A binder for this site must cover small nonpolar side chains and exposed rings while accommodating the positively charged lysines beside them. The site belongs to a TetR family transcriptional regulator from Verrucomicrobiota.

Target sequence: MKTRDRILKIALNRTQQTGFRGFSFRDLADEIGVKSAAIHYHFPTKAELGKELAKRYYESDIAYLQAANDRPPKERVDHFLELFSKTLDDGLFCLFASAASDRDVVPAEMNEYAKTFFGDASKWLEKAFRDADPNGMNGKAGLGDEFVALVYGAFLMAHNNADPELFQKLTTSYRASNLPV

Starting design, a 64-residue minibinder: MNFSEETLEAMEERAEELIDAGSPDVKLLWALYFAVEVQLEPDGLYKEDYEEAVKEYEESLANQ

All structures and binding effects here are computed, not measured.

At the start, the binder's second helix lays Trp30, Tyr33 and Phe34 across the target's Ala37, Ala38, His40 and Tyr41. The following loop and third helix add nonpolar contacts and hydrogen bonds, while the binder's Glu12 and Glu37 form salt bridges with the target's Lys35. Each trial makes a swap in the best binder so far, called the parent.

## Trial 1: Glu5→Arg

The Glu5→Arg variant looks, in prediction, like neither a better nor a worse binder than the parent. Neither side chain at this first-helix position keeps hold of the target, which may be why reversing the charge matters little. The binder's Glu48 gains a hydrogen bond to the backbone of the target's Thr3, without evident benefit. The parent stays.

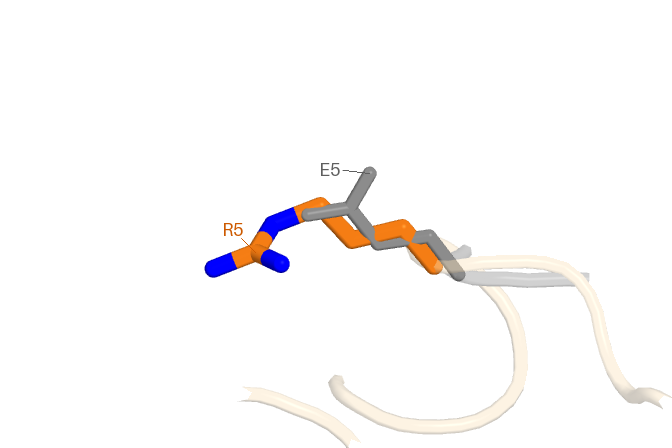
Glu5→Arg, with the old side chain gray and the new one orange; target residues, blue in close-ups, are too distant to appear. These views use one predicted model apiece and draw its polar contacts as dashes; only those that persist from model to model count as bonds in the text.

## Trial 2: Ala15→Leu

Owing to Ala15→Leu, the modelled complex strengthens, and the variant becomes the parent. Neither residue at this first-helix position makes lasting contact with the target. Elsewhere, the binder's Glu48 gains the backbone hydrogen bond to the target's Thr3, while its Glu12 and Glu37 stop packing against the target's Lys35 and Glu37 loses its salt bridge. These shifts do not readily explain the gain.

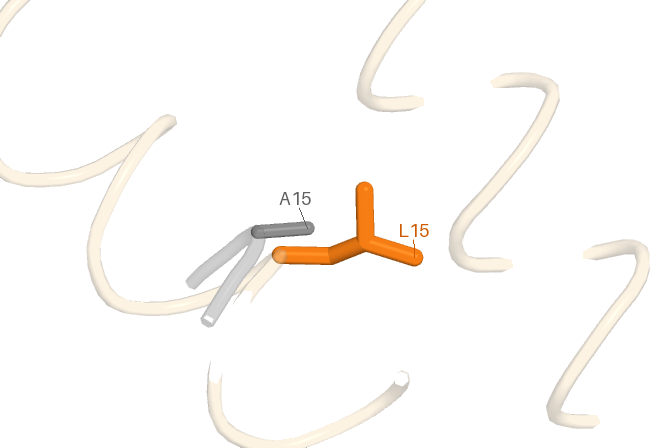
Ala15→Leu, with no target residue near enough to show.

## Trial 3: Glu48→Lys

The Glu48→Lys variant is predicted to bind the target worse and is set aside. From the third helix, glutamate rests against the target's Lys2 and hydrogen-bonds to the backbone of Thr3. Lysine keeps neither contact, plausibly because it cannot accept that bond and brings positive charge toward another lysine.

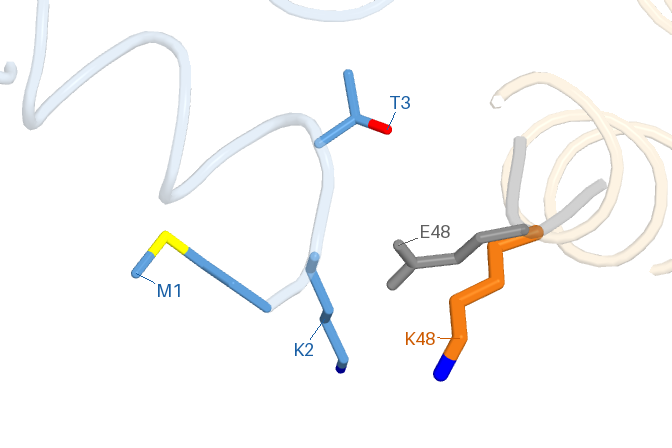
Glu48→Lys beside the target's Met1, Lys2 and Thr3.

## Trial 4: Tyr46→Thr

Tyr46→Thr is computed to be highly unfavorable for binding, so tyrosine stays. This third-helix residue lies against the target's Val34 and hydrogen-bonds to the backbone of Lys35. With threonine, the binder cannot be placed reliably. Threonine also has a hydroxyl, but probably lacks the reach and surface to do both jobs.

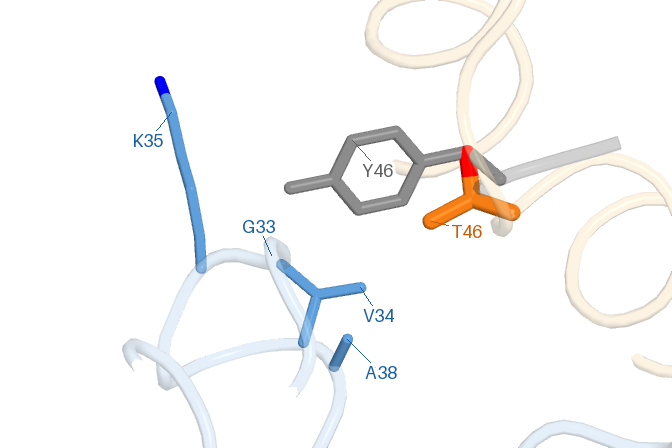
Tyr46→Thr with the target's Gly33, Val34, Lys35 and Ala38.

## Trial 5: Tyr33→Gln

Think of Tyr33→Gln as a large downgrade to predicted binding; it is not kept. The parent's tyrosine, on the second helix, covers the target's Ala37, whereas the variant's position on the target is uncertain. A flexible, polar amide is likely a poor substitute for a ring over alanine's methyl group.

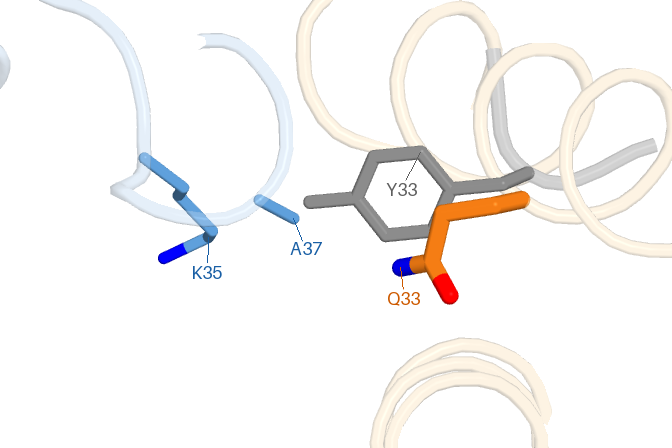
Tyr33→Gln near the target's Lys35 and Ala37.

## Trial 6: Trp30→Leu

One would expect the Trp30→Leu variant to bind far more weakly than the parent, which stands. Tryptophan reaches from the second helix across the target's Ala37, His40 and Tyr41. No dependable arrangement emerges with leucine, suggesting that hydrophobicity alone cannot replace the broad, flat indole ring.

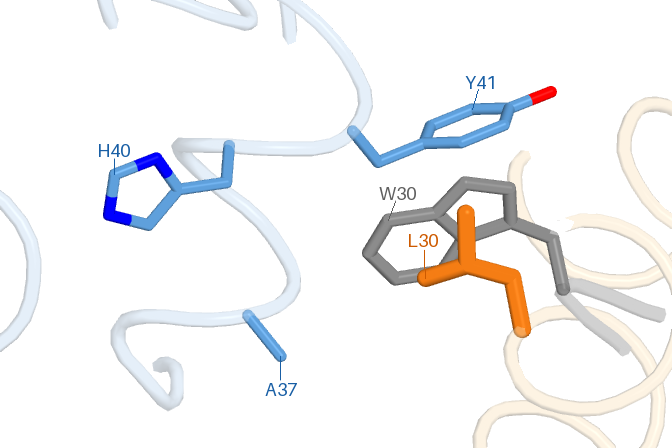
Trp30→Leu alongside the target's Ala37, His40 and Tyr41.

## Trial 7: Glu12→Gln

As modelled, the Glu12→Gln variant looks like a much worse binder than the parent and is dropped. This first-helix glutamate supplies the parent's remaining salt bridge to the target's Lys35. Glutamine has a similar shape but no charge, so the charge may matter in this parent, although the variant's placement is too uncertain to trace its contacts.

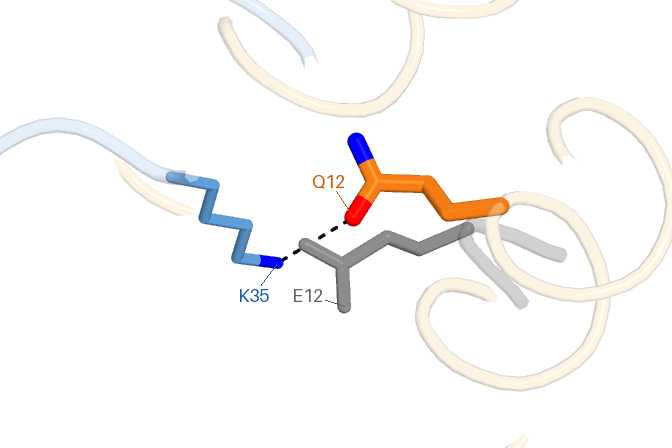
Glu12→Gln next to the target's Lys35.

## Trial 8: Glu37→Met

With Glu37→Met, the complex is predicted to strengthen, and the swap joins Leu15 in the parent. Both side chains only graze the target's Lys35 from the second helix, so the contacts leave the gain unexplained. One possibility is that, with this position's salt bridge already gone, an uncharged chain is easier to shield from water beside lysine's hydrocarbon stem.

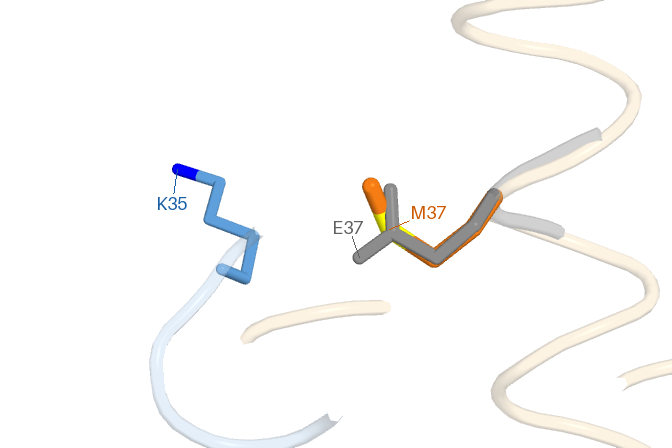
Glu37→Met beside the target's Lys35.

## Trial 9: Tyr46→Val

The Tyr46→Val variant is expected to bind the target far worse, leaving the parent unchanged. Where tyrosine touches the target's Val34 and bonds to the Lys35 backbone, valine gives no trustworthy bound structure. Valine and threonine are both short and branched, and both fare badly despite their different polarity, which points to a need for tyrosine's reach.

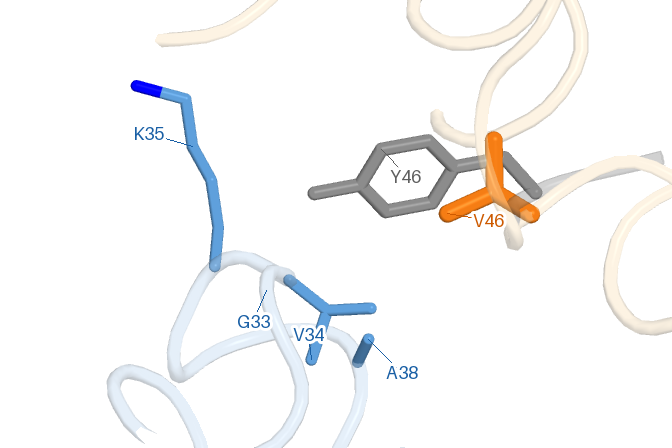
Tyr46→Val with the target's Gly33, Val34, Lys35 and Ala38.

## Trial 10: Leu61→Val

Leu61→Val is neutral for predicted binding and is not carried forward. The position lies late in the third helix, and neither residue steadily engages the target, so the shorter side chain presumably takes nothing from the interface.

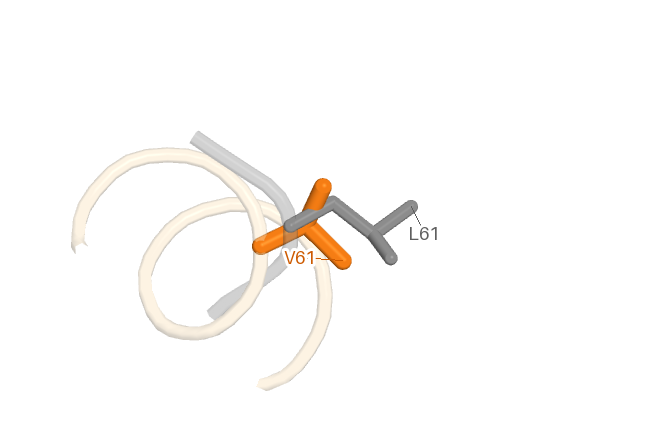
Leu61→Val, with no target residue within drawing distance.

## Trial 11: Tyr33→Gln with Met37 present

Think of Tyr33→Gln, now in the parent carrying Met37, as again a steep downgrade to computed binding. Glutamine only brushes the target's Ala37, which tyrosine covers, and the binder's Glu16 also loses contact with that alanine. The binder's Glu12 gains packing and a salt bridge with the target's Lys35, and its Tyr46 meets the target's Ala38, but these apparently cannot compensate. The parent stays.

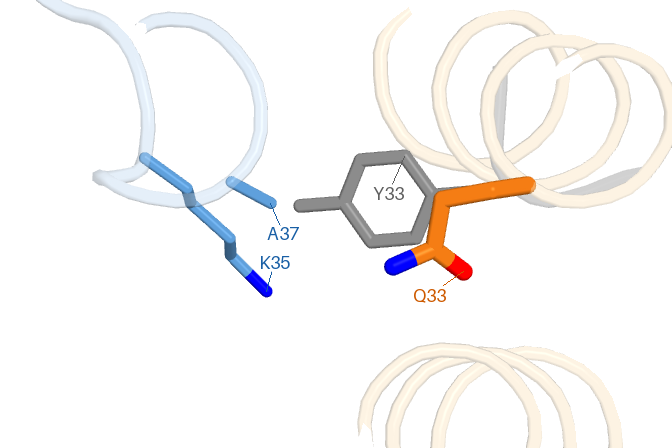
Tyr33→Gln shown with the target's Lys35 and Ala37.

## Trial 12: Tyr33→Trp

One would expect the Tyr33→Trp variant to bind more tightly than the parent, which it replaces. Tyrosine rests on the target's Ala37 alone, while tryptophan spreads over Lys35, Ala37 and Ala38. The binder's Glu12 also settles against that lysine. The larger ring probably helps by covering the alanine methyl groups and the lysine stem together.

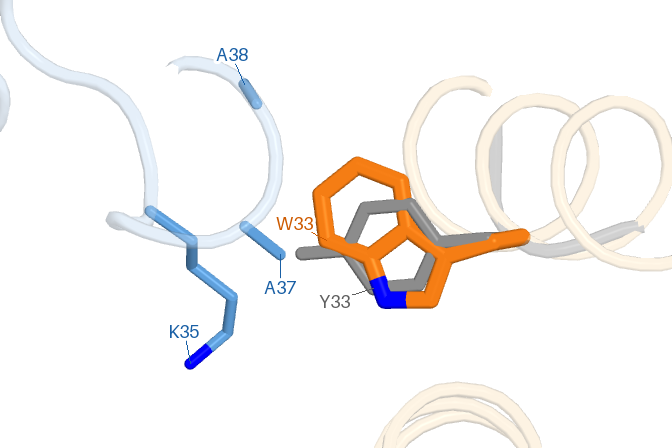
Tyr33→Trp with the target's Lys35, Ala37 and Ala38.

## Trial 13: Phe34→Val

The Phe34→Val variant looks like a far poorer binder than the parent in the prediction and is discarded. Phenylalanine, on the second helix, spans the target's Ala38 and Tyr41. With valine, the binding arrangement is unresolved, and the side chain is probably too short to bridge them.

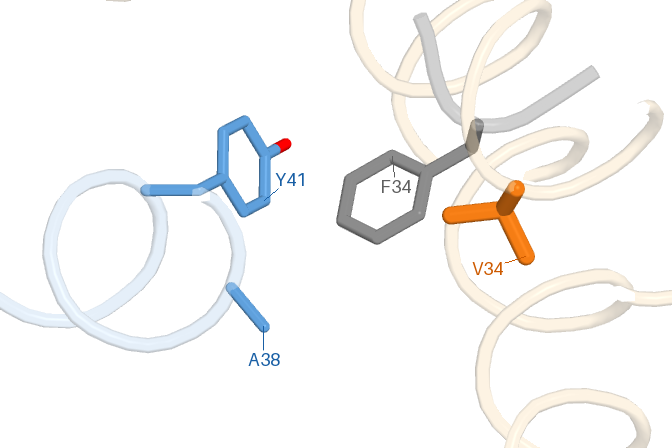
Phe34→Val near the target's Ala38 and Tyr41.

## Trial 14: Trp30→Pro

Owing to Trp30→Pro, the modelled complex weakens, so tryptophan remains. Proline retains contact with the target's Tyr41 but gives up Ala37 and His40. The binder's Asp49 stops packing against that tyrosine and its Glu56 loses a hydrogen bond to it, though its Tyr46 gains contact with the target's Ala38. As with leucine, lost ring surface is a likely cause; proline may also disturb the helix.

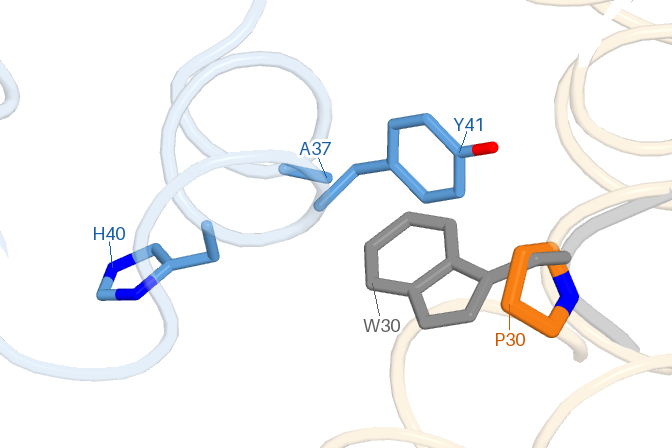
Trp30→Pro beside the target's Ala37, His40 and Tyr41.

## Trial 15: Trp33→Phe

The Trp33→Phe variant is predicted to bind the target much worse and is not adopted. Like tyrosine, phenylalanine reaches only the target's Ala37, surrendering Lys35 and Ala38. The binder's Leu8 now meets the target's Lys35, and its Glu12 hydrogen-bonds to the target's backbone at Ser36 and Ala37. Even so, a single ring seems unable to match tryptophan's coverage.

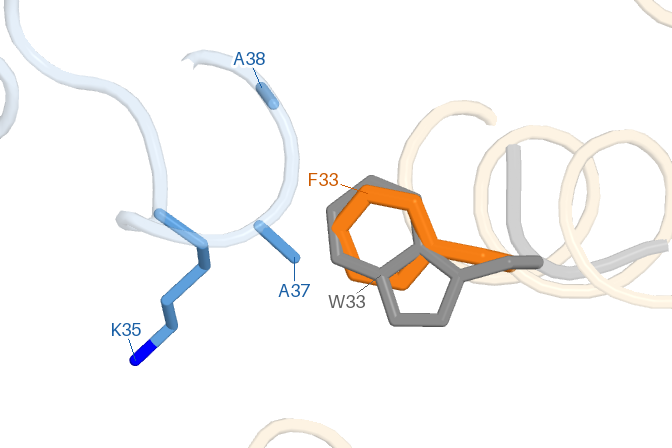
Trp33→Phe alongside the target's Lys35, Ala37 and Ala38.

## Trial 16: Glu52→Ala

Glu52→Ala is computed to be about neutral for binding, and the parent is retained. Glutamate leans on the target's Tyr41 from the third helix, while alanine scarcely reaches it. This contact appears dispensable, perhaps because several other binder residues surround the same ring.

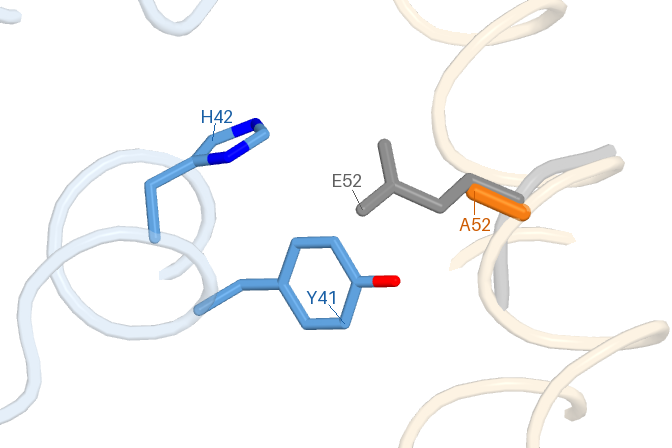
Glu52→Ala near the target's Tyr41 and His42.

## What this target wants

The best design carries Ala15→Leu + Tyr33→Trp + Glu37→Met. It is predicted to bind far better than the start, with a confidently modelled interface.

Final sequence: MNFSEETLEAMEERLEELIDAGSPDVKLLWALWFAVMVQLEPDGLYKEDYEEAVKEYEESLANQ

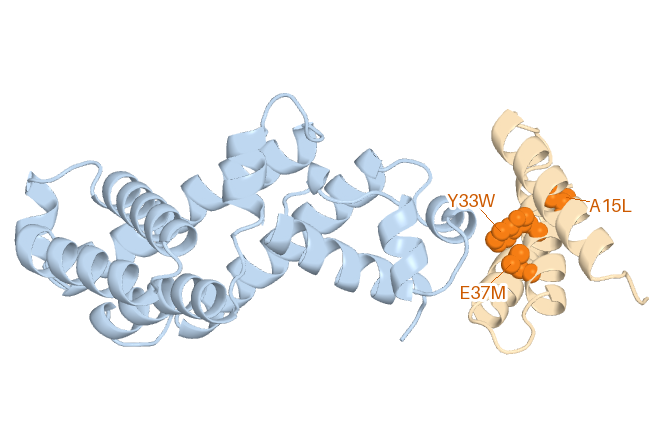
The final complex, with the target pale blue, the binder pale orange and the side chains changed from the start as orange spheres.

The predictions favor a broad aromatic face on the binder's second helix: Trp30 over the target's Ala37, His40 and Tyr41, Trp33 over its Lys35, Ala37 and Ala38, and Phe34 against its Ala38 and Tyr41. They also favor the binder's long Tyr46, which combines packing with a hydrogen bond to the backbone of the target's loop.

Around this core, they prefer glutamate at binder positions 12 and 48, near the target's Lys35 and Lys2 respectively, although neither forms a salt bridge in the final model. Methionine is preferred to glutamate at binder position 37, where it ends up against the target's Lys35, and leucine to alanine at position 15, for unclear reasons. The binder's Leu45, Asp49, Ala53 and Glu56 also make contacts but are untested, while positions 5, 52 and 61 tolerate the swaps tried. The changes to avoid, by these predictions, are shrinking the core aromatics, neutralizing the binder's Glu12 and putting a positive charge at its position 48.